# Side chain by side chain: a nanobody against NifQ

One aspartate on the target sits where four residues of a nanobody's CDR2 loop converge. It belongs to NifQ, a nitrogen fixation protein from Cohaesibacter.

Target sequence: MMYIARDDGLNIIETTKASLDHQALYERLMSCASGKGNDPFLAQMLASWMSGKGALPRFMGLNEETFKAMISGSFAQFKNAGLQTRCDIEPDRASELEDVKTLLLDHRSHRSDEELWIAQIVATGCMGSDHLWSDLGLFTRKSLGEMLLYNFRPLAEQNINNMRWKKFFYRQLCAKEGFILCRSPSCETCSEYDVCFAPEGA

Starting nanobody: QLQLVESGGGLVQAGGSMRLSCAASGFSNILSMGWHRQAPGKQRELVAKIGKFYTYYDDSVKGRFTISRDNTKNTVYLQMNSLKVEDTAVYYCAALALRDNLYYEYWGQGTQVTVSS

The two are predicted to dock like this:
Amino acid sequence: MMYIARDDGLNIIETTKASLDHQALYERLMSCASGKGNDPFLAQMLASWMSGKGALPRFMGLNEETFKAMISGSFAQFKNAGLQTRCDIEPDRASELEDVKTLLLDHRSHRSDEELWIAQIVATGCMGSDHLWSDLGLFTRKSLGEMLLYNFRPLAEQNINNMRWKKFFYRQLCAKEGFILCRSPSCETCSEYDVCFAPEGA
Amino acid sequence: QLQLVESGGGLVQAGGSMRLSCAASGFSNILSMGWHRQAPGKQRELVAKIGKFYTYYDDSVKGRFTISRDNTKNTVYLQMNSLKVEDTAVYYCAALALRDNLYYEYWGQGTQVTVSS
């Protein structure tokens, strides 16, 4: 809903997909930021999501209550979060999403409970078809690396060869099973299929 | 009633060994279990955690502590060998569990481990 601003501080920004500049939205979100370590990452992804960029579905893949809590916790004075209506994750990918989410949660940095939300968002972004940082709506791959080191340090530090992040996650899932086939139904369709069937240690 | 019950704490001399246990009851979907510790005047820190895809150890305990899980589930153990005075802390069991499609972290009441010189 859009409102005309009143003296009581209610501010409404018209949010049309074609007219939004995600950099300007990012700067506005950061002006409201609480100062938590994930705020720059959340602001990038949220700004991109509101601008129709990236691949995240409605509520960035979170449930509505969690999405609202994220905004109120990090950007309390931000009043006009547009709503993306991109389709939800295909049901047959639920097992793949859960495996990636479990991988991330097993490797939490234990800095904050935001790691629970961010694991869901990252796993949801892995269901997209582009580079992970782009599907998440982050501005750079560097920002993705920083976010993963902040939230999932034991896992992120293992990417010593600077592998593409989706490839790295699927390799970790396959490596935990040794030489057995990947359990993920999408392994044959991902750009990293050869990694899933690589010899141990590849 | 959801419960995490620690046992096995107490007093031990440096160089000794101790085993902690944590039994979880009332949970239907535990993703991971682990141990944190808090020394006086310090922040609580993760010691070890066992999950589906990864077993974590803090650098200060690698090679001395071993986390394991009962095959019937819901009980986790921490075998602590070569104990040092700096291992003295209250040790808390933690479990990450799924409830209503959200993950929650649950905590036990803690058990004191005291390593004397």

The aspartate is D106, with residues numbered sequentially along each chain rather than by an antibody scheme. Each step makes one substitution in the current lead, the best binder so far, and is compared with that lead. All structures and effects come from computational prediction, and none is measured.

## Step 1: F53W

The binder's F53, in CDR2, rests against target T102, L103, L173 and K176, while its backbone hydrogen-bonds to D106 and K176. After F53W, the predicted interface is far less stable. No reliable pose emerges, possibly because tryptophan's double ring is too bulky for this pocket.

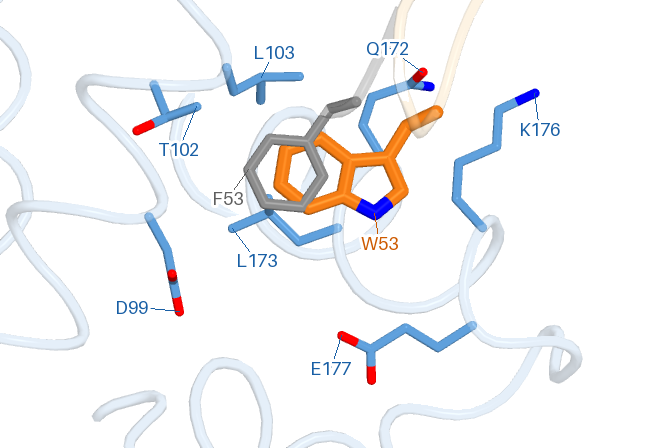
F53W near target T102, L103, L173 and K176, with the old side chain gray, the new one orange and target residues blue. Dashes in these pictures mark polar contacts in a single prediction; only those that persist from model to model count as bonds in the text.

## Step 2: L96I

Next comes L96I in CDR3, where the leucine touches target L105 and L116. Predicted binding is greatly diminished, and the nanobody cannot be placed with confidence. Isoleucine is just as hydrophobic but branches closer to the backbone, so shape probably matters here.

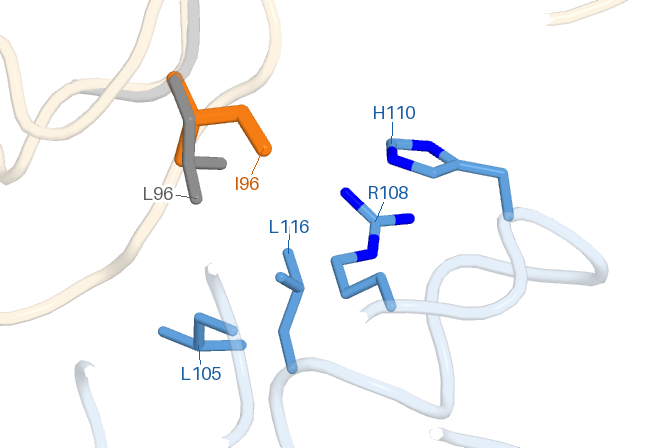
L96I overlaid on the lead's pose, beside target L105 and L116.

## Step 3: Y54I

Y54 in CDR2 lies against target D106, H107 and P154. For modelled binding, Y54I is harmful. The variant's pose is uncertain, but isoleucine may be unable to cover the surface that tyrosine does.

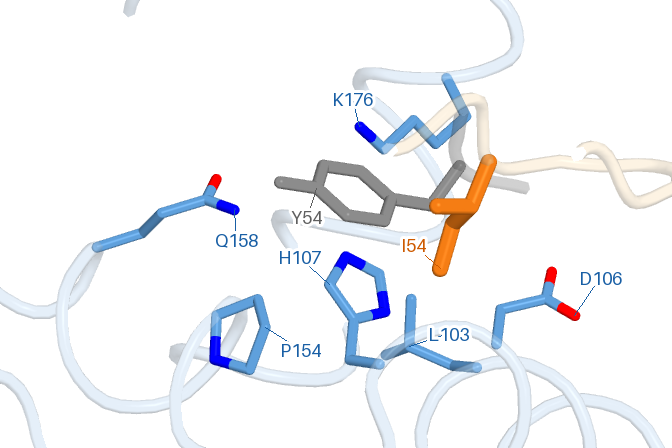
Y54I overlaid on the lead's pose, near target D106, H107 and P154.

## Step 4: F53Y

F53Y adds a hydroxyl to the ring that sits among target T102, L103, L173 and K176. This variant is predicted to bind more tightly and becomes the current lead.

Y53 keeps the old contacts, hydrogen-bonds to target D99 and E177, and packs against E177. The binder's K52 also gains a salt bridge to E177. Tyrosine seems to suit a hydrophobic pocket with an acidic rim, offering a ring to the former and a hydrogen-bond donor to the latter.

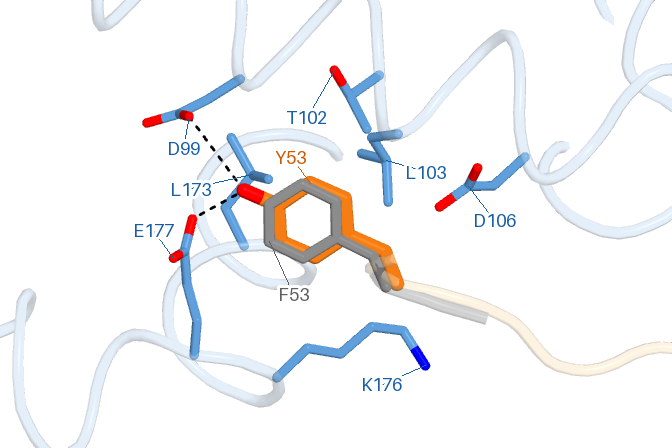
F53Y among target D99, T102, L103, L173, K176 and E177.

## Step 5: Y103F

Y103 in CDR3 leans on target K101, L105 and L116. With Y103F, the computed interface is much less stable, and no convincing pose remains. Only the hydroxyl is gone. Y103 hydrogen-bonds to target E98 in the starting design, which suggests a reason, although the current lead does not show that bond.

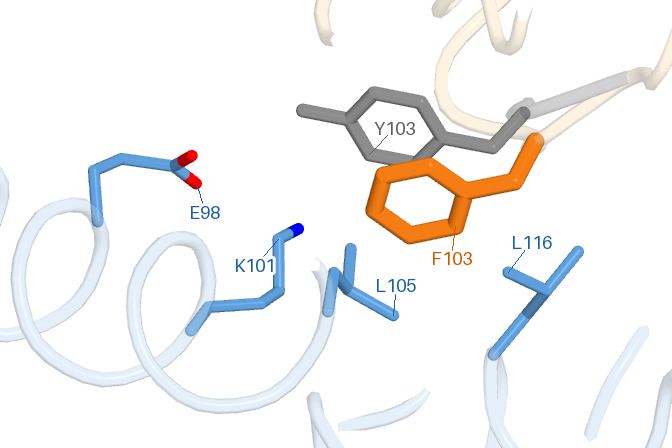
Y103F overlaid on the lead's pose, with target E98, K101, L105 and L116.

## Step 6: D100F

D100F replaces a CDR3 aspartate that has no consistent contact with the target. Predicted binding falls sharply, leaving no dependable pose. The contacts do not explain this, though the aspartate might help shape its loop.

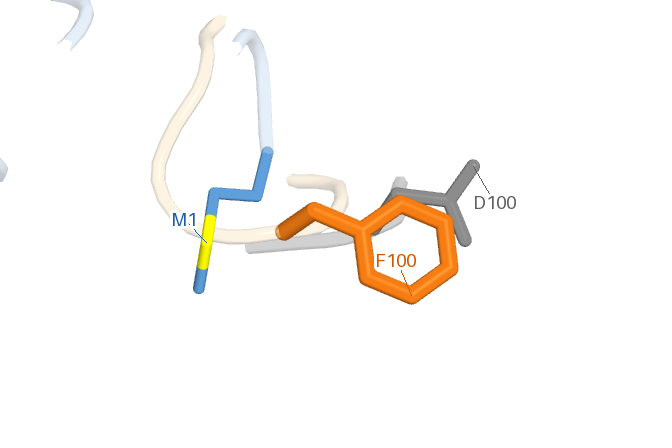
D100F overlaid on the lead's pose, with target M1.

## Step 7: Y53N

The binder's Y53 fills the pocket around target L103 and L173 and hydrogen-bonds to D99 and E177. For predicted binding, Y53N is very harmful. The pose becomes unreliable, perhaps because asparagine, although polar, is too short to fill the pocket and reach its rim.

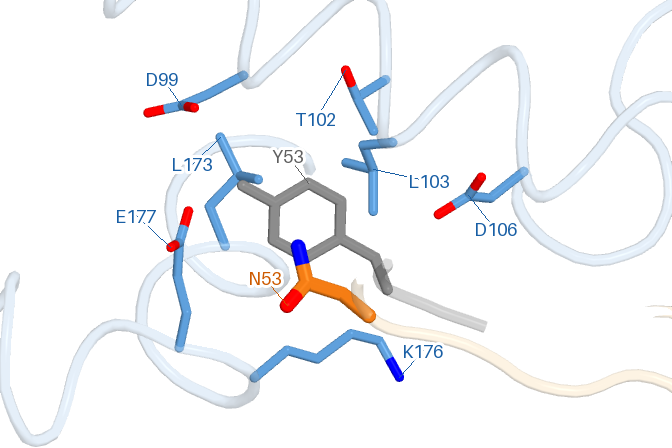
Y53N overlaid on the lead's pose, among target D99, L103, L173 and E177.

## Step 8: K52N

K52 in CDR2 touches target T102, forms a salt bridge with E177 and hydrogen-bonds through its backbone to D106. With K52N, the nanobody is expected to bind far more loosely. It has no trustworthy pose, and losing lysine's reach and positive charge beside an acidic patch is a likely cause.

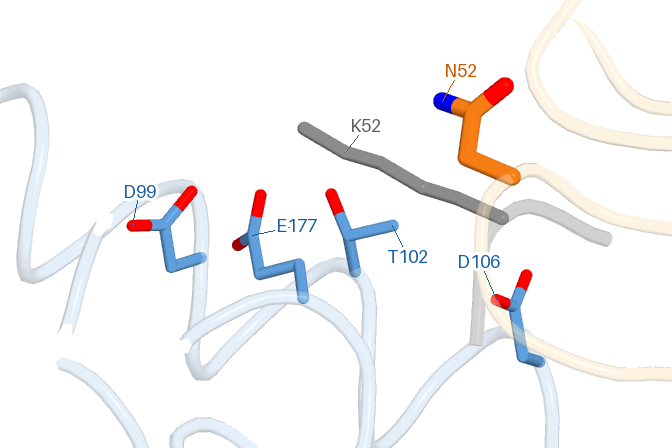
K52N overlaid on the lead's pose, near target D99, T102, D106 and E177.

## Step 9: Y54F

Y54F keeps the ring that meets target D106, H107 and P154 but removes its hydroxyl. The modelled interface is far less stable, and the binder's placement is uncertain. The hydroxyl appears to matter, though Y54 shows no hydrogen bond to the target that would explain why.

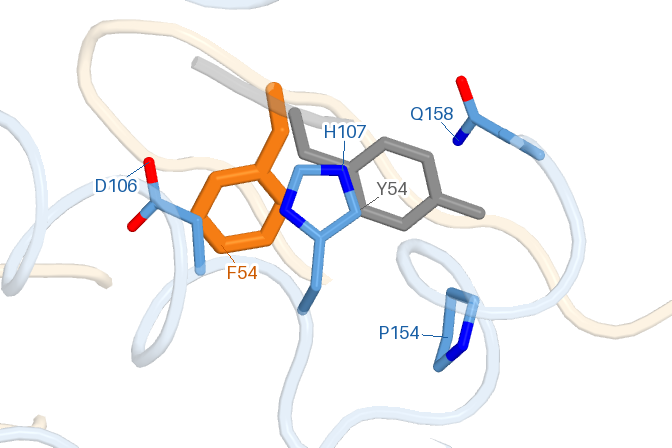
Y54F overlaid on the lead's pose, beside target D106, H107, P154 and Q158.

## Step 10: N101W

N101W puts a large aromatic group at a CDR3 position with no lasting target contact. Predicted binding is strongly diminished. The tryptophan only grazes target N63 and the pose shifts, suggesting that its bulk disturbs the fit while adding little.

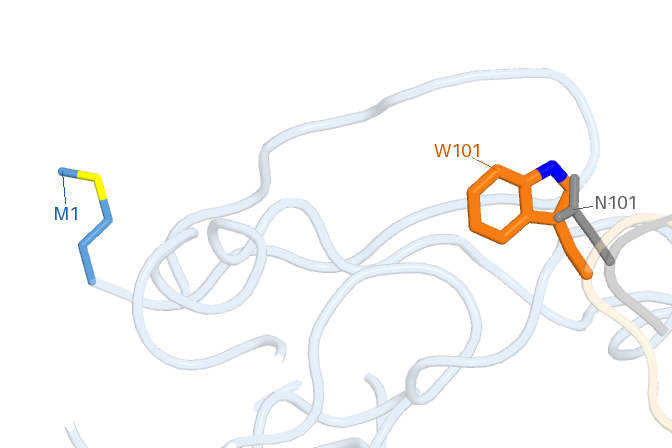
N101W shown with target M1.

## Step 11: Y54I

Y54I is now made in the lead carrying Y53, where Y54 still contacts target D106, H107 and P154. For computed binding, it is severely damaging. Again there is no reliable pose, so the neighboring tyrosine apparently cannot make up for the loss.

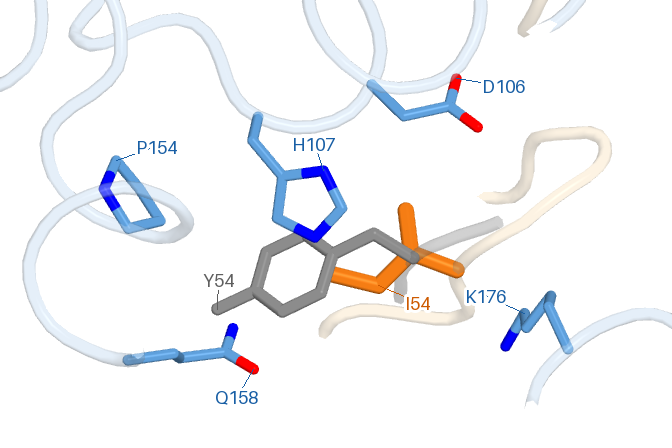
Y54I near target D106, H107, P154 and K176.

## Step 12: Y54W

Y54W offers a larger ring system to the same patch of target D106, H107 and P154. The variant is predicted to bind much more loosely and cannot be placed reliably. Taken with isoleucine and phenylalanine, this suggests that the position needs tyrosine's particular combination of shape and hydroxyl.

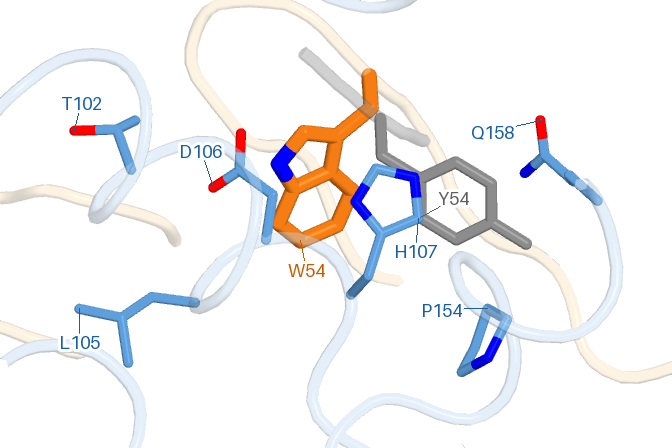
Y54W overlaid on the lead's pose, with target D106, H107 and P154.

## Step 13: N29K

N29 in CDR1 makes no persistent contact with the target. After N29K, the predicted interface is far more stable, and this variant becomes the current lead.

K29 forms a salt bridge with target E98. Elsewhere, binder K49 now packs against target H110, and binder L102 against target T66 and Q120. The long, positive lysine probably reaches an acid that asparagine could not, and may help the rest of the nanobody settle into place.

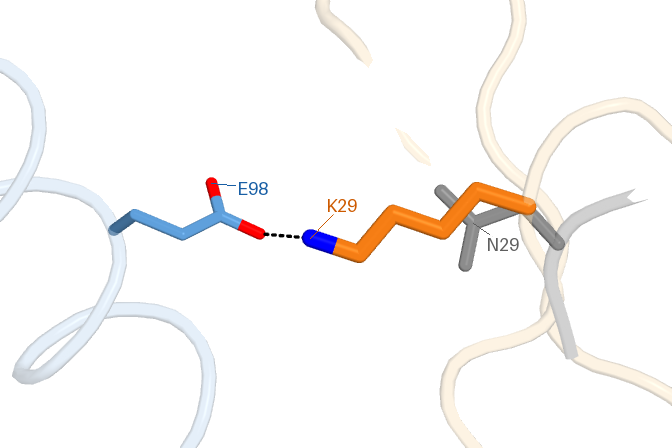
N29K beside target E98.

## Step 14: L96E

L96E introduces a charge where the binder's leucine meets target L105 and L116. Modelled binding drops steeply, with no credible pose. Burying a carboxylate against two leucines is probably costly, and glutamate, like isoleucine, lacks leucine's shape.

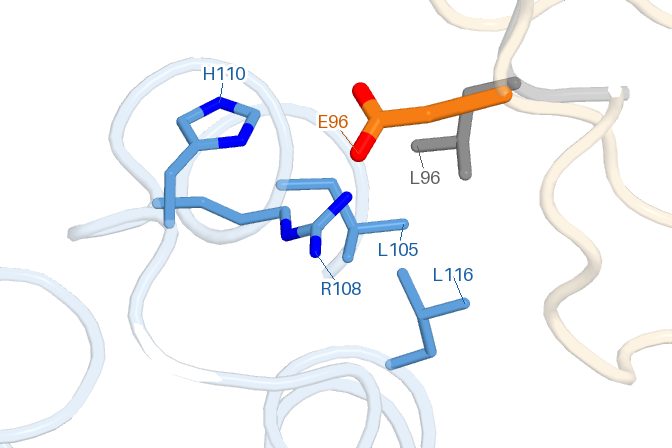
L96E overlaid on the lead's pose, near target L105, R108 and L116.

## Step 15: Y104F

Y104 in CDR3 only brushes target N63, T66 and L116. For predicted binding, Y104F is harmful. F104 holds no steady contact, and the packing of binder K49 on target H110 and binder L102 on target Q120 is lost. The polar tip may support the interface indirectly.

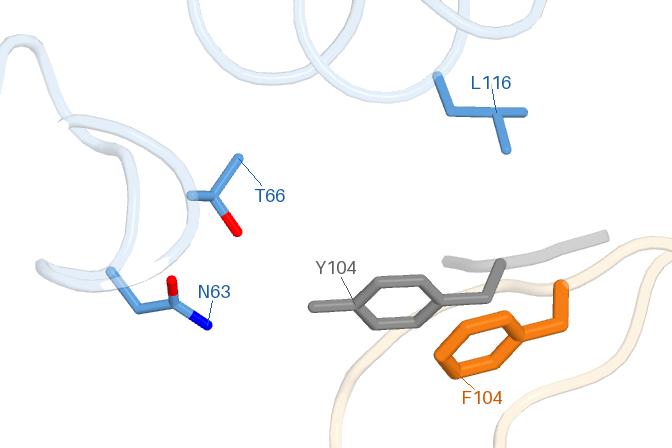
Y104F with target N63, T66 and L116.

## Step 16: Y104Q

Y104Q trades the same tyrosine, lightly touching target N63, T66 and L116, for a polar amide. The variant is expected to bind about as well as the current lead, which stays in place.

Q104 has no regular target partner, and the contact between binder L102 and target Q120 disappears, but binder K49 stays packed against target H110. Polarity may count for more than a ring here.

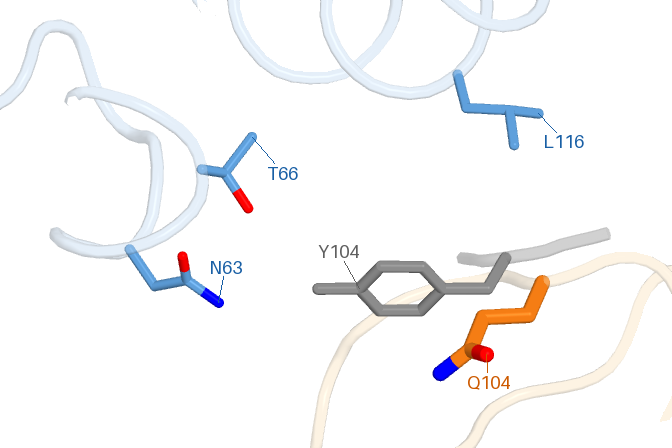
Y104Q with target N63, T66 and L116.

## The resulting design

The best design overall carries F53Y/N29K. Its interface is modelled with confidence, and its predicted binding is far better than that of the start.

Final nanobody: QLQLVESGGGLVQAGGSMRLSCAASGFSKILSMGWHRQAPGKQRELVAKIGKYYTYYDDSVKGRFTISRDNTKNTVYLQMNSLKVEDTAVYYCAALALRDNLYYEYWGQGTQVTVSS

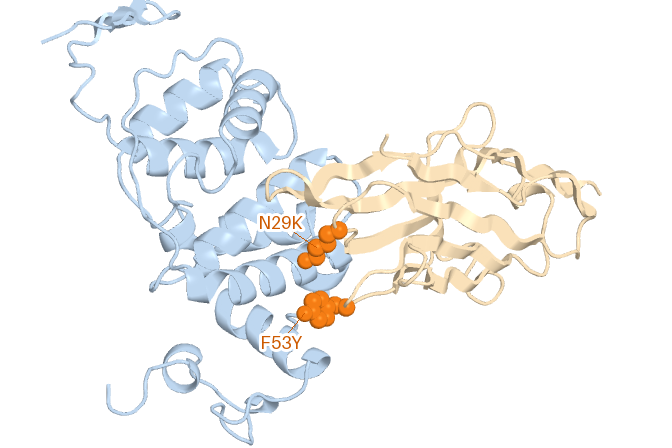
The whole complex, with the target pale blue, the binder pale orange and the F53Y/N29K side chains as orange spheres.

## What NifQ wants from a binder

The predictions favor a CDR2 anchored around target D106. Binder position 53 does best with tyrosine, which packs against target L103 and L173 while hydrogen-bonding to E177. Position 54 also prefers tyrosine, against target H107 and P154. In CDR3, they favor leucine at 96, against target L105 and L116, and tyrosine at 103, which hydrogen-bonds to target E98 in the final model.

Around this core, they favor lysines at binder positions 29 and 52, paired with target E98 and E177. Binder L31, L46, K49, L102 and E105 also make contacts, but their alternatives are untested.

The models argue against removing the hydroxyl from the binder's interface tyrosines, placing tryptophan at 53 or 54, shortening 52 or 53 to asparagine, changing shape or charge at 96, and adding bulky aromatics at 100 or 101. At position 104, they prefer a polar end, whether tyrosine's or glutamine's, to a bare phenyl ring.